The target is a FtrD-like domain-containing membrane iron-sulfur protein from a Peptococcaceae bacterium, possibly a single domain of the full protein. The binder is a 113-residue nanobody, numbered sequentially along its chain rather than by an antibody scheme.

Target sequence: MSSGGELIINKEDITKTASFYPYESNGTYMEIIAVRANDDTVRTALNTCQVCYSSGRGYYEQLGDVLICNNCGNQFTIDQIEKIKGGCNPVPILDDMKTENDDQIAINAESLAAFEPLFANWKR

Starting nanobody: EVQLVESGGGVVQPGGSLRLSCVASRIGYTLENIAWYRQTPGNQRDWLATIARNGVSRYADSVKGRFTVSRDNAKNTVYLQMNSLRPEDTALYYCRDLFKGYWGQGTLVTVSS

A model of the two together, with the target as the first chain:
């Protein structure tokens, strides 16, 4: 589990089955979703949303090509990650929060720290 | 497109206080998870604090204990209370919608030495 530094995602590890990366930011546990979309790009998001984050069940599980929120039951396609913003969608990790080369995505530690309030009570 | 609007910047002596405000330019746009950043010339924007819609907040170590982020949801406004200001706090201060990535245009804070 990564803690306090950049979160490094090796793109060769990422398939159409979502990976949930544990991360600790200043004592706050969080999870980052990485998953390969149909256009062969790797999509990144938080394993929570801006609506259900305080419920204790505000995280996603994958069923086929959708992520399903364990609190509200809404479904979001993998292809929507990073492309559709707002509501119950997984909170995207935006381009200015990460760097990407042919092999890796490196997510900025300060950007992850900024999301700590969403992870205070997101998962029980 | 929605713009965020910061206000409350100004010139203050070391040890002084200022309160910044962040509002949305569009009526009906609800501020959700809002972060404050600052930028000095030639540098990247530095994260300072985030407040979630439910009031949970977190701070960068550099401002913890001196800055307080808060919100008044009835006024759809987020605030940054800055106390014990130092010359190194001189910067352009921005609020940001963390989910959609919207930035404000910034408000200048100058702490004169």
């Amino acid at each position: 589990m990564s803690s306090g530094g950049e979160l490094i995602i090796n793109k060769e590890d990422i398939t159409k089955t979502a990976s949930f990366y544990p991360y600790e930011s200043n004592g706050t546990y969080m999870e980052i979703i990485a998953v390969r979309a149909n256009d062969d790009t790797v999509r990144t998001a938080l394993n929570t949303c801006q609506v259900c984050y305080s419920s204790g069940r505000g995280y996603y599980e994958q069923l086929g090509d959708v992520l399903i929120c364990n609190n509200c039951g809404n479904q979001f396609t993998i292809d929507q990650i990073e492309k559709i913003k707002g509501g119950c969608n997984p909170v995207p990790i935006l381009d200015d929060m990460k760097t990407e080369n042919d092999d890796q995505i490196a997510i900025n530690a300060e950007s992850l720290a900024a999301f700590e309030p969403l992870f205070a009570n997101w998962k029980r | 497109e929605v713009q965020l609007v910061e206000s409350g910047g100004g010139v203050v002596q070391p040890g002084g206080s200022l309160r910044l405000s962040c509002v949305a330019s569009r009526i009906g746009y609800t501020l959700e998870n809002i972060a404050w950043y600052r930028q000095t010339p030639g540098n990247q924007r530095d994260w300072l604090a985030t407040i979630a819609r439910n009031g949970v907040s977190r701070y960068a170590d550099s401002v913890k204990g001196r800055f307080t982020v808060s919100r008044d949801n009835a006024k759809n406004t987020v605030y940054l209370q800055m106390n014990s200001l130092r010359p190194e706090d001189t910067a352009l201060y921005y609020c940001r919608d963390l989910f959609k990535g919207y930035w404000g245009q910034g408000t200048l804070v100058t702490v004169s030495s």

The site on the target combines a helical face, running from E110 to L118, with nearby D96 and loops bearing Q50, Y53 and the stretch from K85 to L94. Nothing here is measured experimentally: all structures and binding effects are computational predictions. Each design mutates the working design, the best so far, and is compared with it.

## Design 1: N54D

N54D, in CDR2, comes out ahead in the prediction. Like the asparagine, the aspartate lies against target Y53 and hydrogen-bonds to it, including through the backbone. The mutation keeps the shape and adds a negative charge, which may make a better hydrogen-bond acceptor, but the unchanged contacts do not explain the gain. D54 enters the working design.

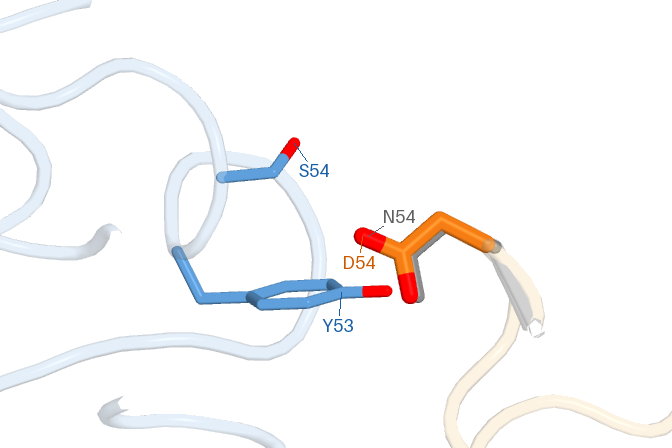
N54D beside target Y53 and S54, with the old side chain in gray, the new one in orange and target residues in blue. The close-ups each come from a single predicted structure, whose polar contacts are dashed; the discussion ignores those that don't recur across predictions.

## Design 2: D54M+L98I

D54M+L98I, in CDR2 and CDR3, gives a large predicted loss. The nanobody can no longer be placed reliably, so the new contacts are unknown. Methionine removes a polar group beside target Y53, while isoleucine moves the branch point of a side chain that rested on target A114 and F115. Either could be responsible.

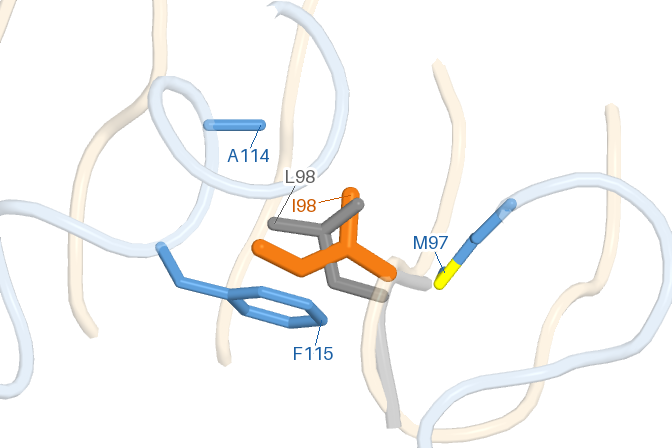
L98I with target M97, A114 and F115.

## Design 3: N33Q+R53V

With N33Q+R53V, in CDR1 and CDR2, predicted affinity is much lower. Binder N33 only grazed the target, whereas the longer glutamine reaches target L118. The valine keeps the arginine's backbone hydrogen bond to target Y53, and binder E32 and F99 add contacts. A polar amide pressed against leucine may be unfavorable, but the pair does not isolate a cause.

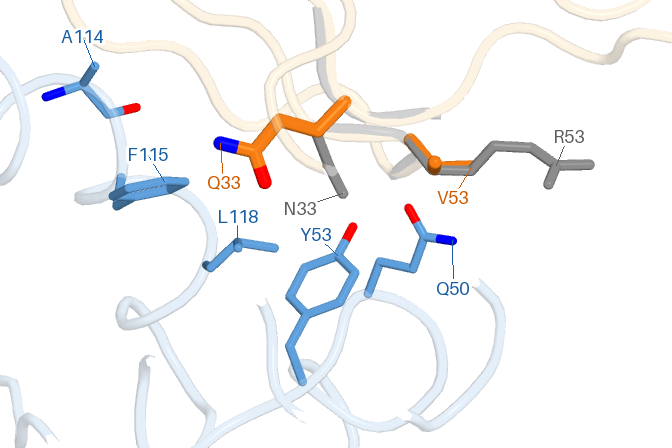
N33Q+R53V with target Q50, Y53, A114, F115 and L118.

## Design 4: L98V+F99H

The CDR3 pair L98V+F99H falls far behind in the prediction. Valine keeps target F115 but loses A114. Histidine retains the phenylalanine's contacts with target Q50 and V91, reaches K85, G86 and P92, and hydrogen-bonds to Q50 and the G86 backbone. Binder R53 loses its backbone bond to target Y53. A richer set of contacts at one position does not guarantee a better design.

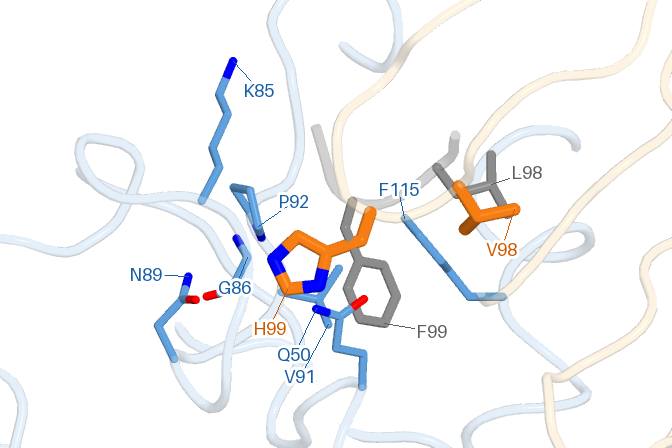
L98V+F99H with target Q50, K85, G86, V91, P92 and F115.

## Design 5: L98F

L98F strongly underperforms in silico. The ring touches target F115 and L118, where leucine touched A114 and F115, and binder R53 again loses its backbone bond. The patch is hydrophobic, but a rigid aromatic side chain may be too bulky to sit there without shifting the nanobody.

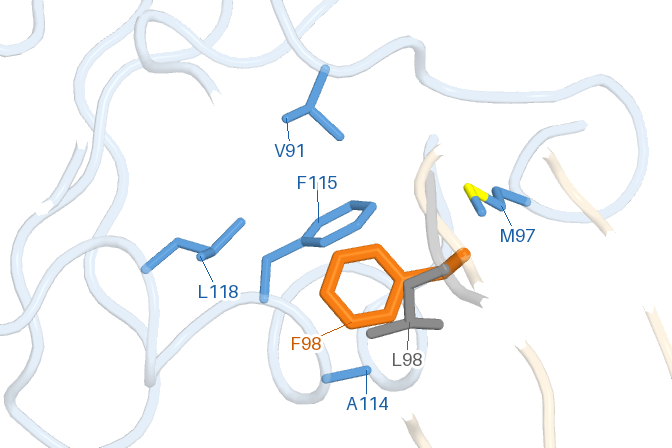
L98F with target V91, M97, A114, F115 and L118.

## Design 6: V56L+S57L

Predicted affinity drops sharply with V56L+S57L in CDR2, and the model finds no dependable binding arrangement. Binder V56 rested on target P117, and S57 sat at its fringe. Two larger hydrophobic side chains may crowd this edge or disturb CDR2, though their effects cannot be separated.

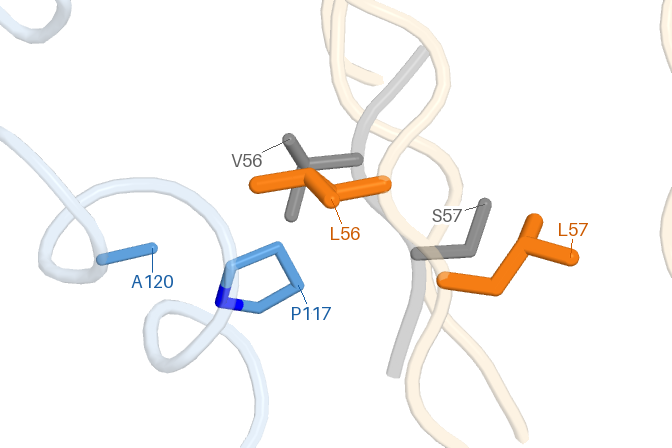
V56L+S57L with target P117 and A120.

## Design 7: R96S

R96S, in CDR3, brings a large predicted loss. The arginine formed a salt bridge with target D96; with serine, the position of the whole nanobody becomes uncertain. Serine has neither the reach nor the charge to pair with that aspartate, which suggests the bridge helps hold the complex in place.

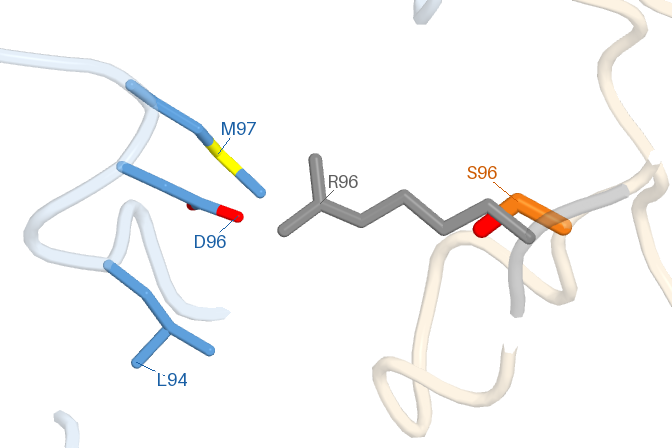
R96S with target L94, D96 and M97.

## Design 8: V56F

V56F comes out behind in the prediction. Phenylalanine keeps valine's contact with target P117 and extends to A120. The added contact does not explain the loss, but a compact side chain may simply fit better against the proline ring.

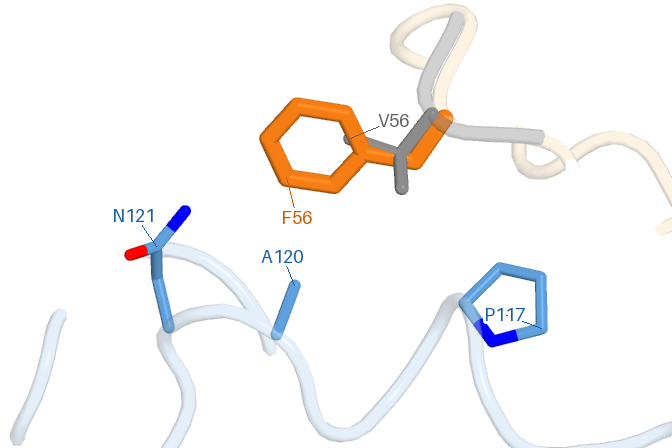
V56F with target P117, A120 and N121.

## Design 9: L98V

For L98V alone, predicted affinity is far lower. As in design 4, the side chain retains target F115 and gives up A114, so this mutation can produce a large loss without F99H. Valine is shorter than leucine and branches next to the backbone, and it probably fills this space poorly.

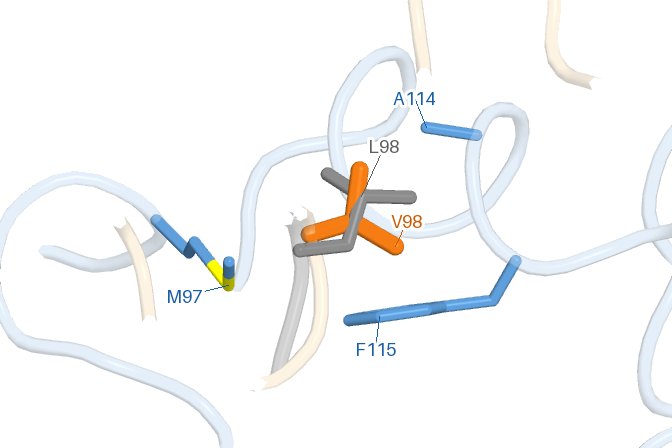
L98V with target M97, A114 and F115.

## Design 10: N33L

N33L, in CDR1, outperforms the working design in silico. Asparagine only brushed target Q50, Y53 and L118, while leucine settles against F115 and L118. Binder E32 loses its contact with Q50, and binder R53 and D54 lose their backbone bonds to target Y53. Covering the hydrophobic patch with a nonpolar side chain appears to outweigh those costs. L33 is carried forward alongside D54.

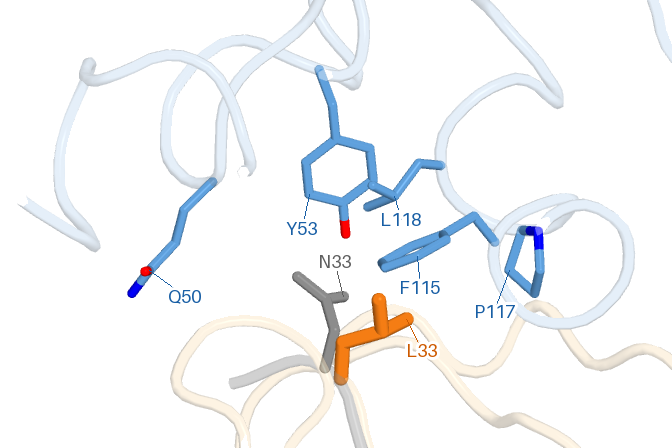
N33L with target Q50, Y53, F115, P117 and L118.

## Design 11: K100R

K100R, in CDR3, leaves predicted affinity about the same. Lysine lay against target K85, and arginine only skims K85, G86 and L94. Both are positive, and the contact with a like-charged lysine seems to contribute little. The working design keeps K100.

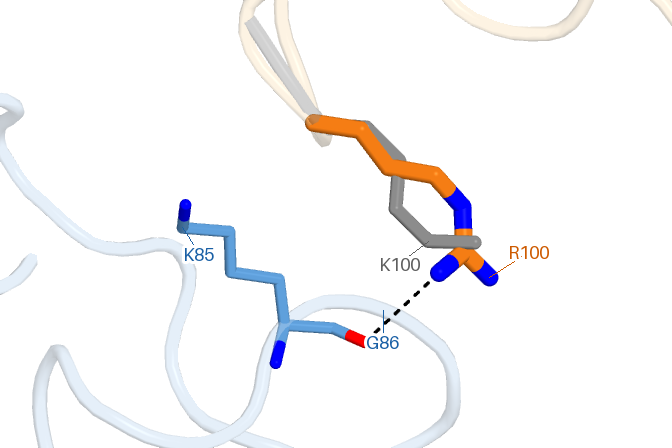
K100R with target K85 and G86.

## Design 12: E32H+R58L

A large predicted loss follows E32H+R58L, in CDR1 and CDR2. Histidine makes firmer contact with target Q50 than glutamate did. Leucine still touches target E116 and P117 but cannot form arginine's salt bridge to E116. Binder R53 and D54 gain hydrogen bonds to target Y53, while framework W47 loses its backbone bond to target E110 and its contact with A113. A weaker hold on the helix is a plausible cause, though neither mutation is isolated.

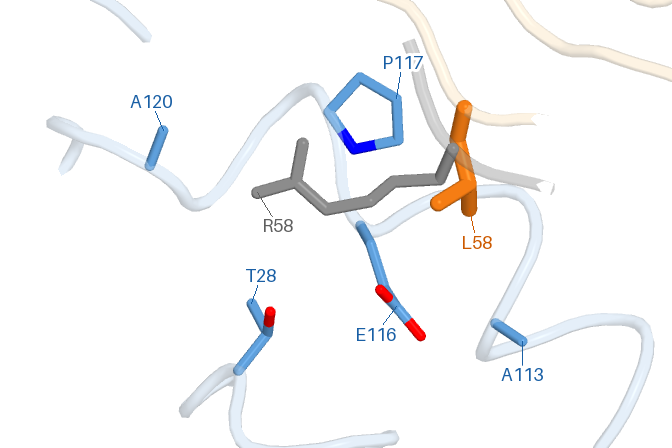
R58L with target T28, A113, E116, P117 and A120.

## Design 13: R53S+R96L

R53S+R96L underperforms in silico. Serine, like the arginine it replaces in CDR2, is only marginally in touch with target Y53. Leucine gives up the salt bridge to target D96 and finds no stable partner. Binder E32 gains a hydrogen bond to target Q50, and K100 leaves K85. The missing bridge is the likelier cause, in keeping with design 7, although this loss is smaller.

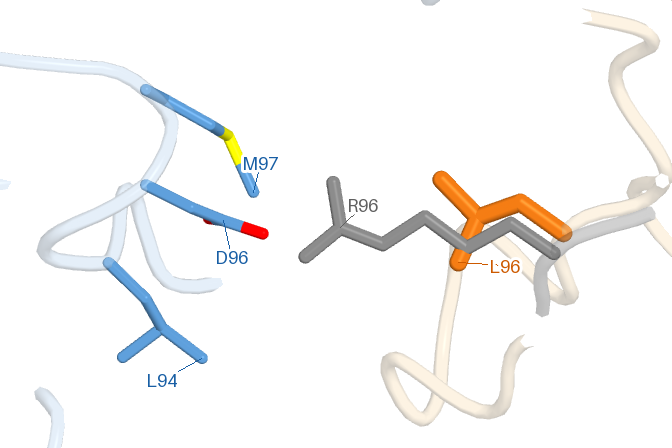
R96L with target L94, D96 and M97.

## Design 14: V56T

With V56T, the prediction is essentially unchanged. Threonine has nearly the shape of valine and keeps the contact with target P117. Together with V56F, this suggests that size matters more here than strict hydrophobicity. V56 stays.

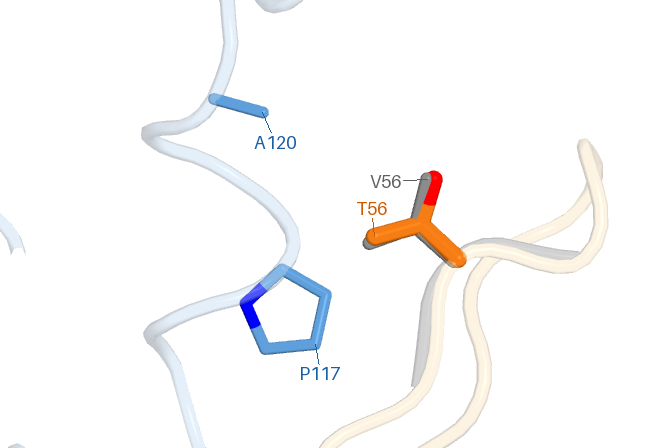
V56T with target P117 and A120.

## Design 15: S57T

S57T finishes level with the working design in silico. Both side chains remain at the fringe of target P117, so the extra methyl group apparently has little to engage. The mutation is not kept.

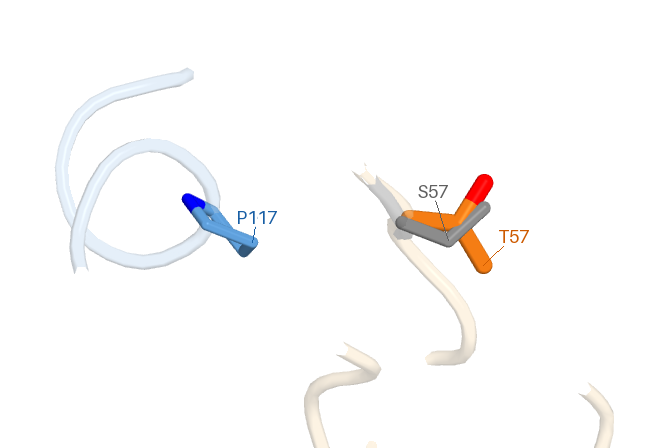
S57T with target P117.

## Design 16: L98M+F99Q

L98M+F99Q yields a predicted gain. Methionine keeps target F115 but not A114, so losing A114 is not always ruinous; an unbranched, flexible chain may adapt where valine and phenylalanine cannot. Glutamine retains target Q50 and V91, releases L118 and hydrogen-bonds to N89, which suits these partly polar loops. Binder E32 returns to Q50, and binder R53 and D54 recover their backbone bonds to target Y53. Both mutations join the working design.

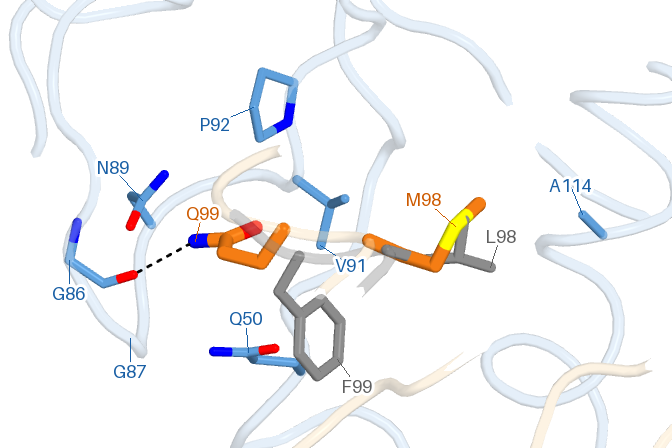
L98M+F99Q with target Q50, G86, G87, N89, V91, P92 and A114.

## Design 17: R53F

R53F makes no appreciable difference to predicted affinity. The hydrogen bond to target Y53 comes from the backbone and survives the swap, while binder Q99 adds a contact with target G86. The side chain seems to matter little in this setting, and R53 is retained.

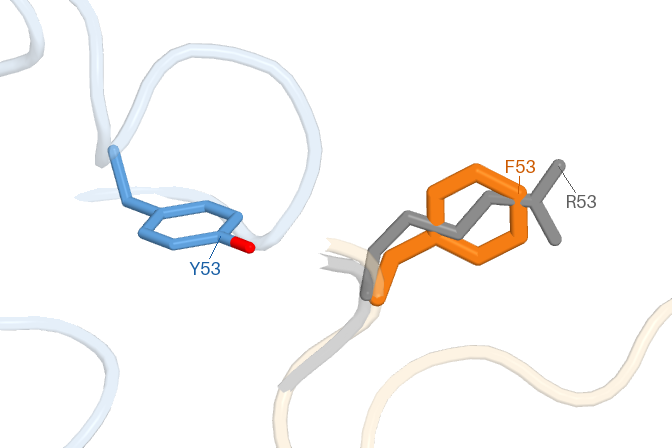
R53F with target Y53.

## Design 18: Q99F

Predicted affinity is lower with Q99F, which restores the original residue while keeping M98. The ring touches target Q50, V91 and L118 but cannot hydrogen-bond to N89. Binder E32's contact with Q50 disappears, as do the backbone bonds from binder R53 and D54. This isolates a benefit of glutamine alongside M98, probably through its own bond and the better seating of CDR2. Whether methionine improves on leucine remains open.

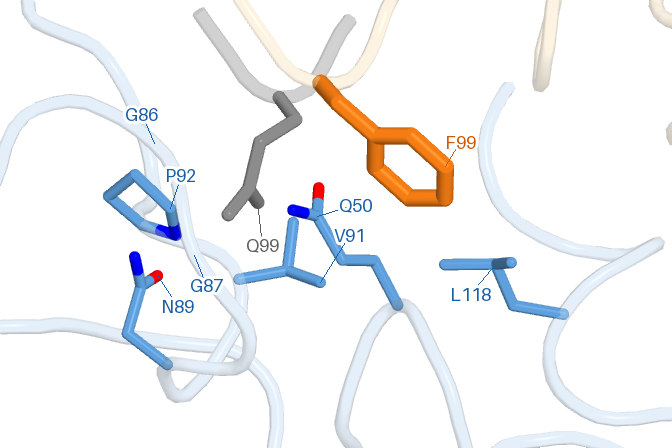
Q99F with target Q50, G86, G87, N89, V91, P92 and L118.

## Design 19: L33I+R58Y

L33I+R58Y ends up behind in the prediction. Isoleucine preserves leucine's contacts with target F115 and L118. Tyrosine stays against target E116 and P117 and adds a hydrogen bond to N26, but forfeits the salt bridge. As in design 12, the lost charge pair is a suspect, although isoleucine's different shape may contribute.

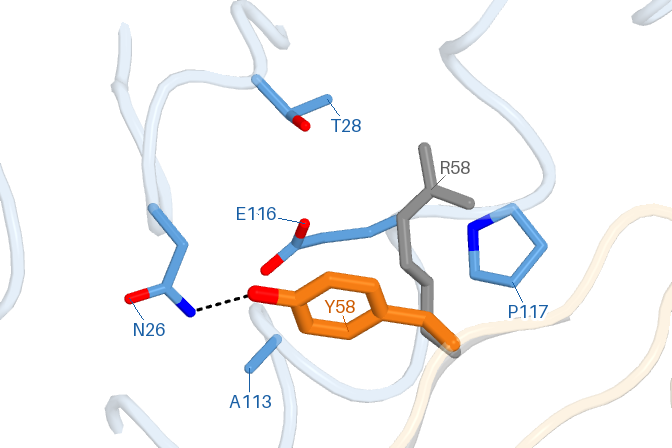
R58Y with target N26, T28, A113, E116 and P117.

## What the target wants

The best overall is design 16, carrying N33L+N54D+L98M+F99Q. It shows a large predicted gain over the start, and its interface is modelled with confidence.

Final nanobody: EVQLVESGGGVVQPGGSLRLSCVASRIGYTLELIAWYRQTPGNQRDWLATIARDGVSRYADSVKGRFTVSRDNAKNTVYLQMNSLRPEDTALYYCRDMQKGYWGQGTLVTVSS

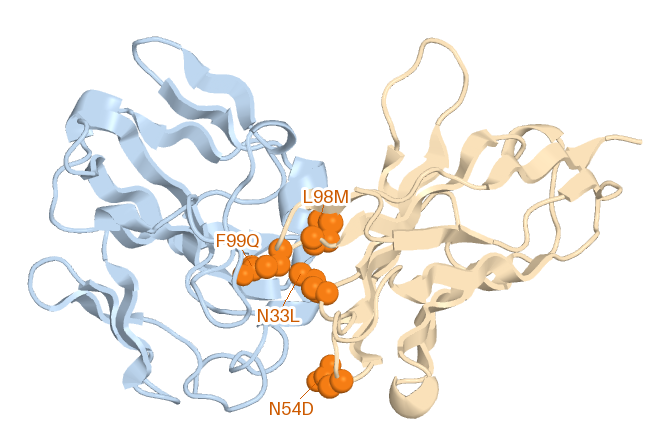
The whole final complex, with the target in pale blue, the binder in pale orange and the side chains that differ from the start as orange spheres.

The predictions favor nonpolar cover for target F115 and L118: leucine at binder position 33, and leucine or methionine at 98. Around that patch, they favor glutamine at binder 99 to reach target N89 and aspartate at binder 54 beside target Y53. Arginines at binder 96 and 58 pair with target D96 and E116, though the evidence for 58 comes only from paired mutations. Binder 56 suits a compact valine or threonine against target P117. Binder W47 and T50 also hold the helix, but are never varied.

Binder positions 53, 57 and 100 tolerate the single substitutions tried, with no predicted benefit. The predictions argue against valine or phenylalanine at 98, a bulky ring at 56 and giving up either salt bridge, even in exchange for additional contacts.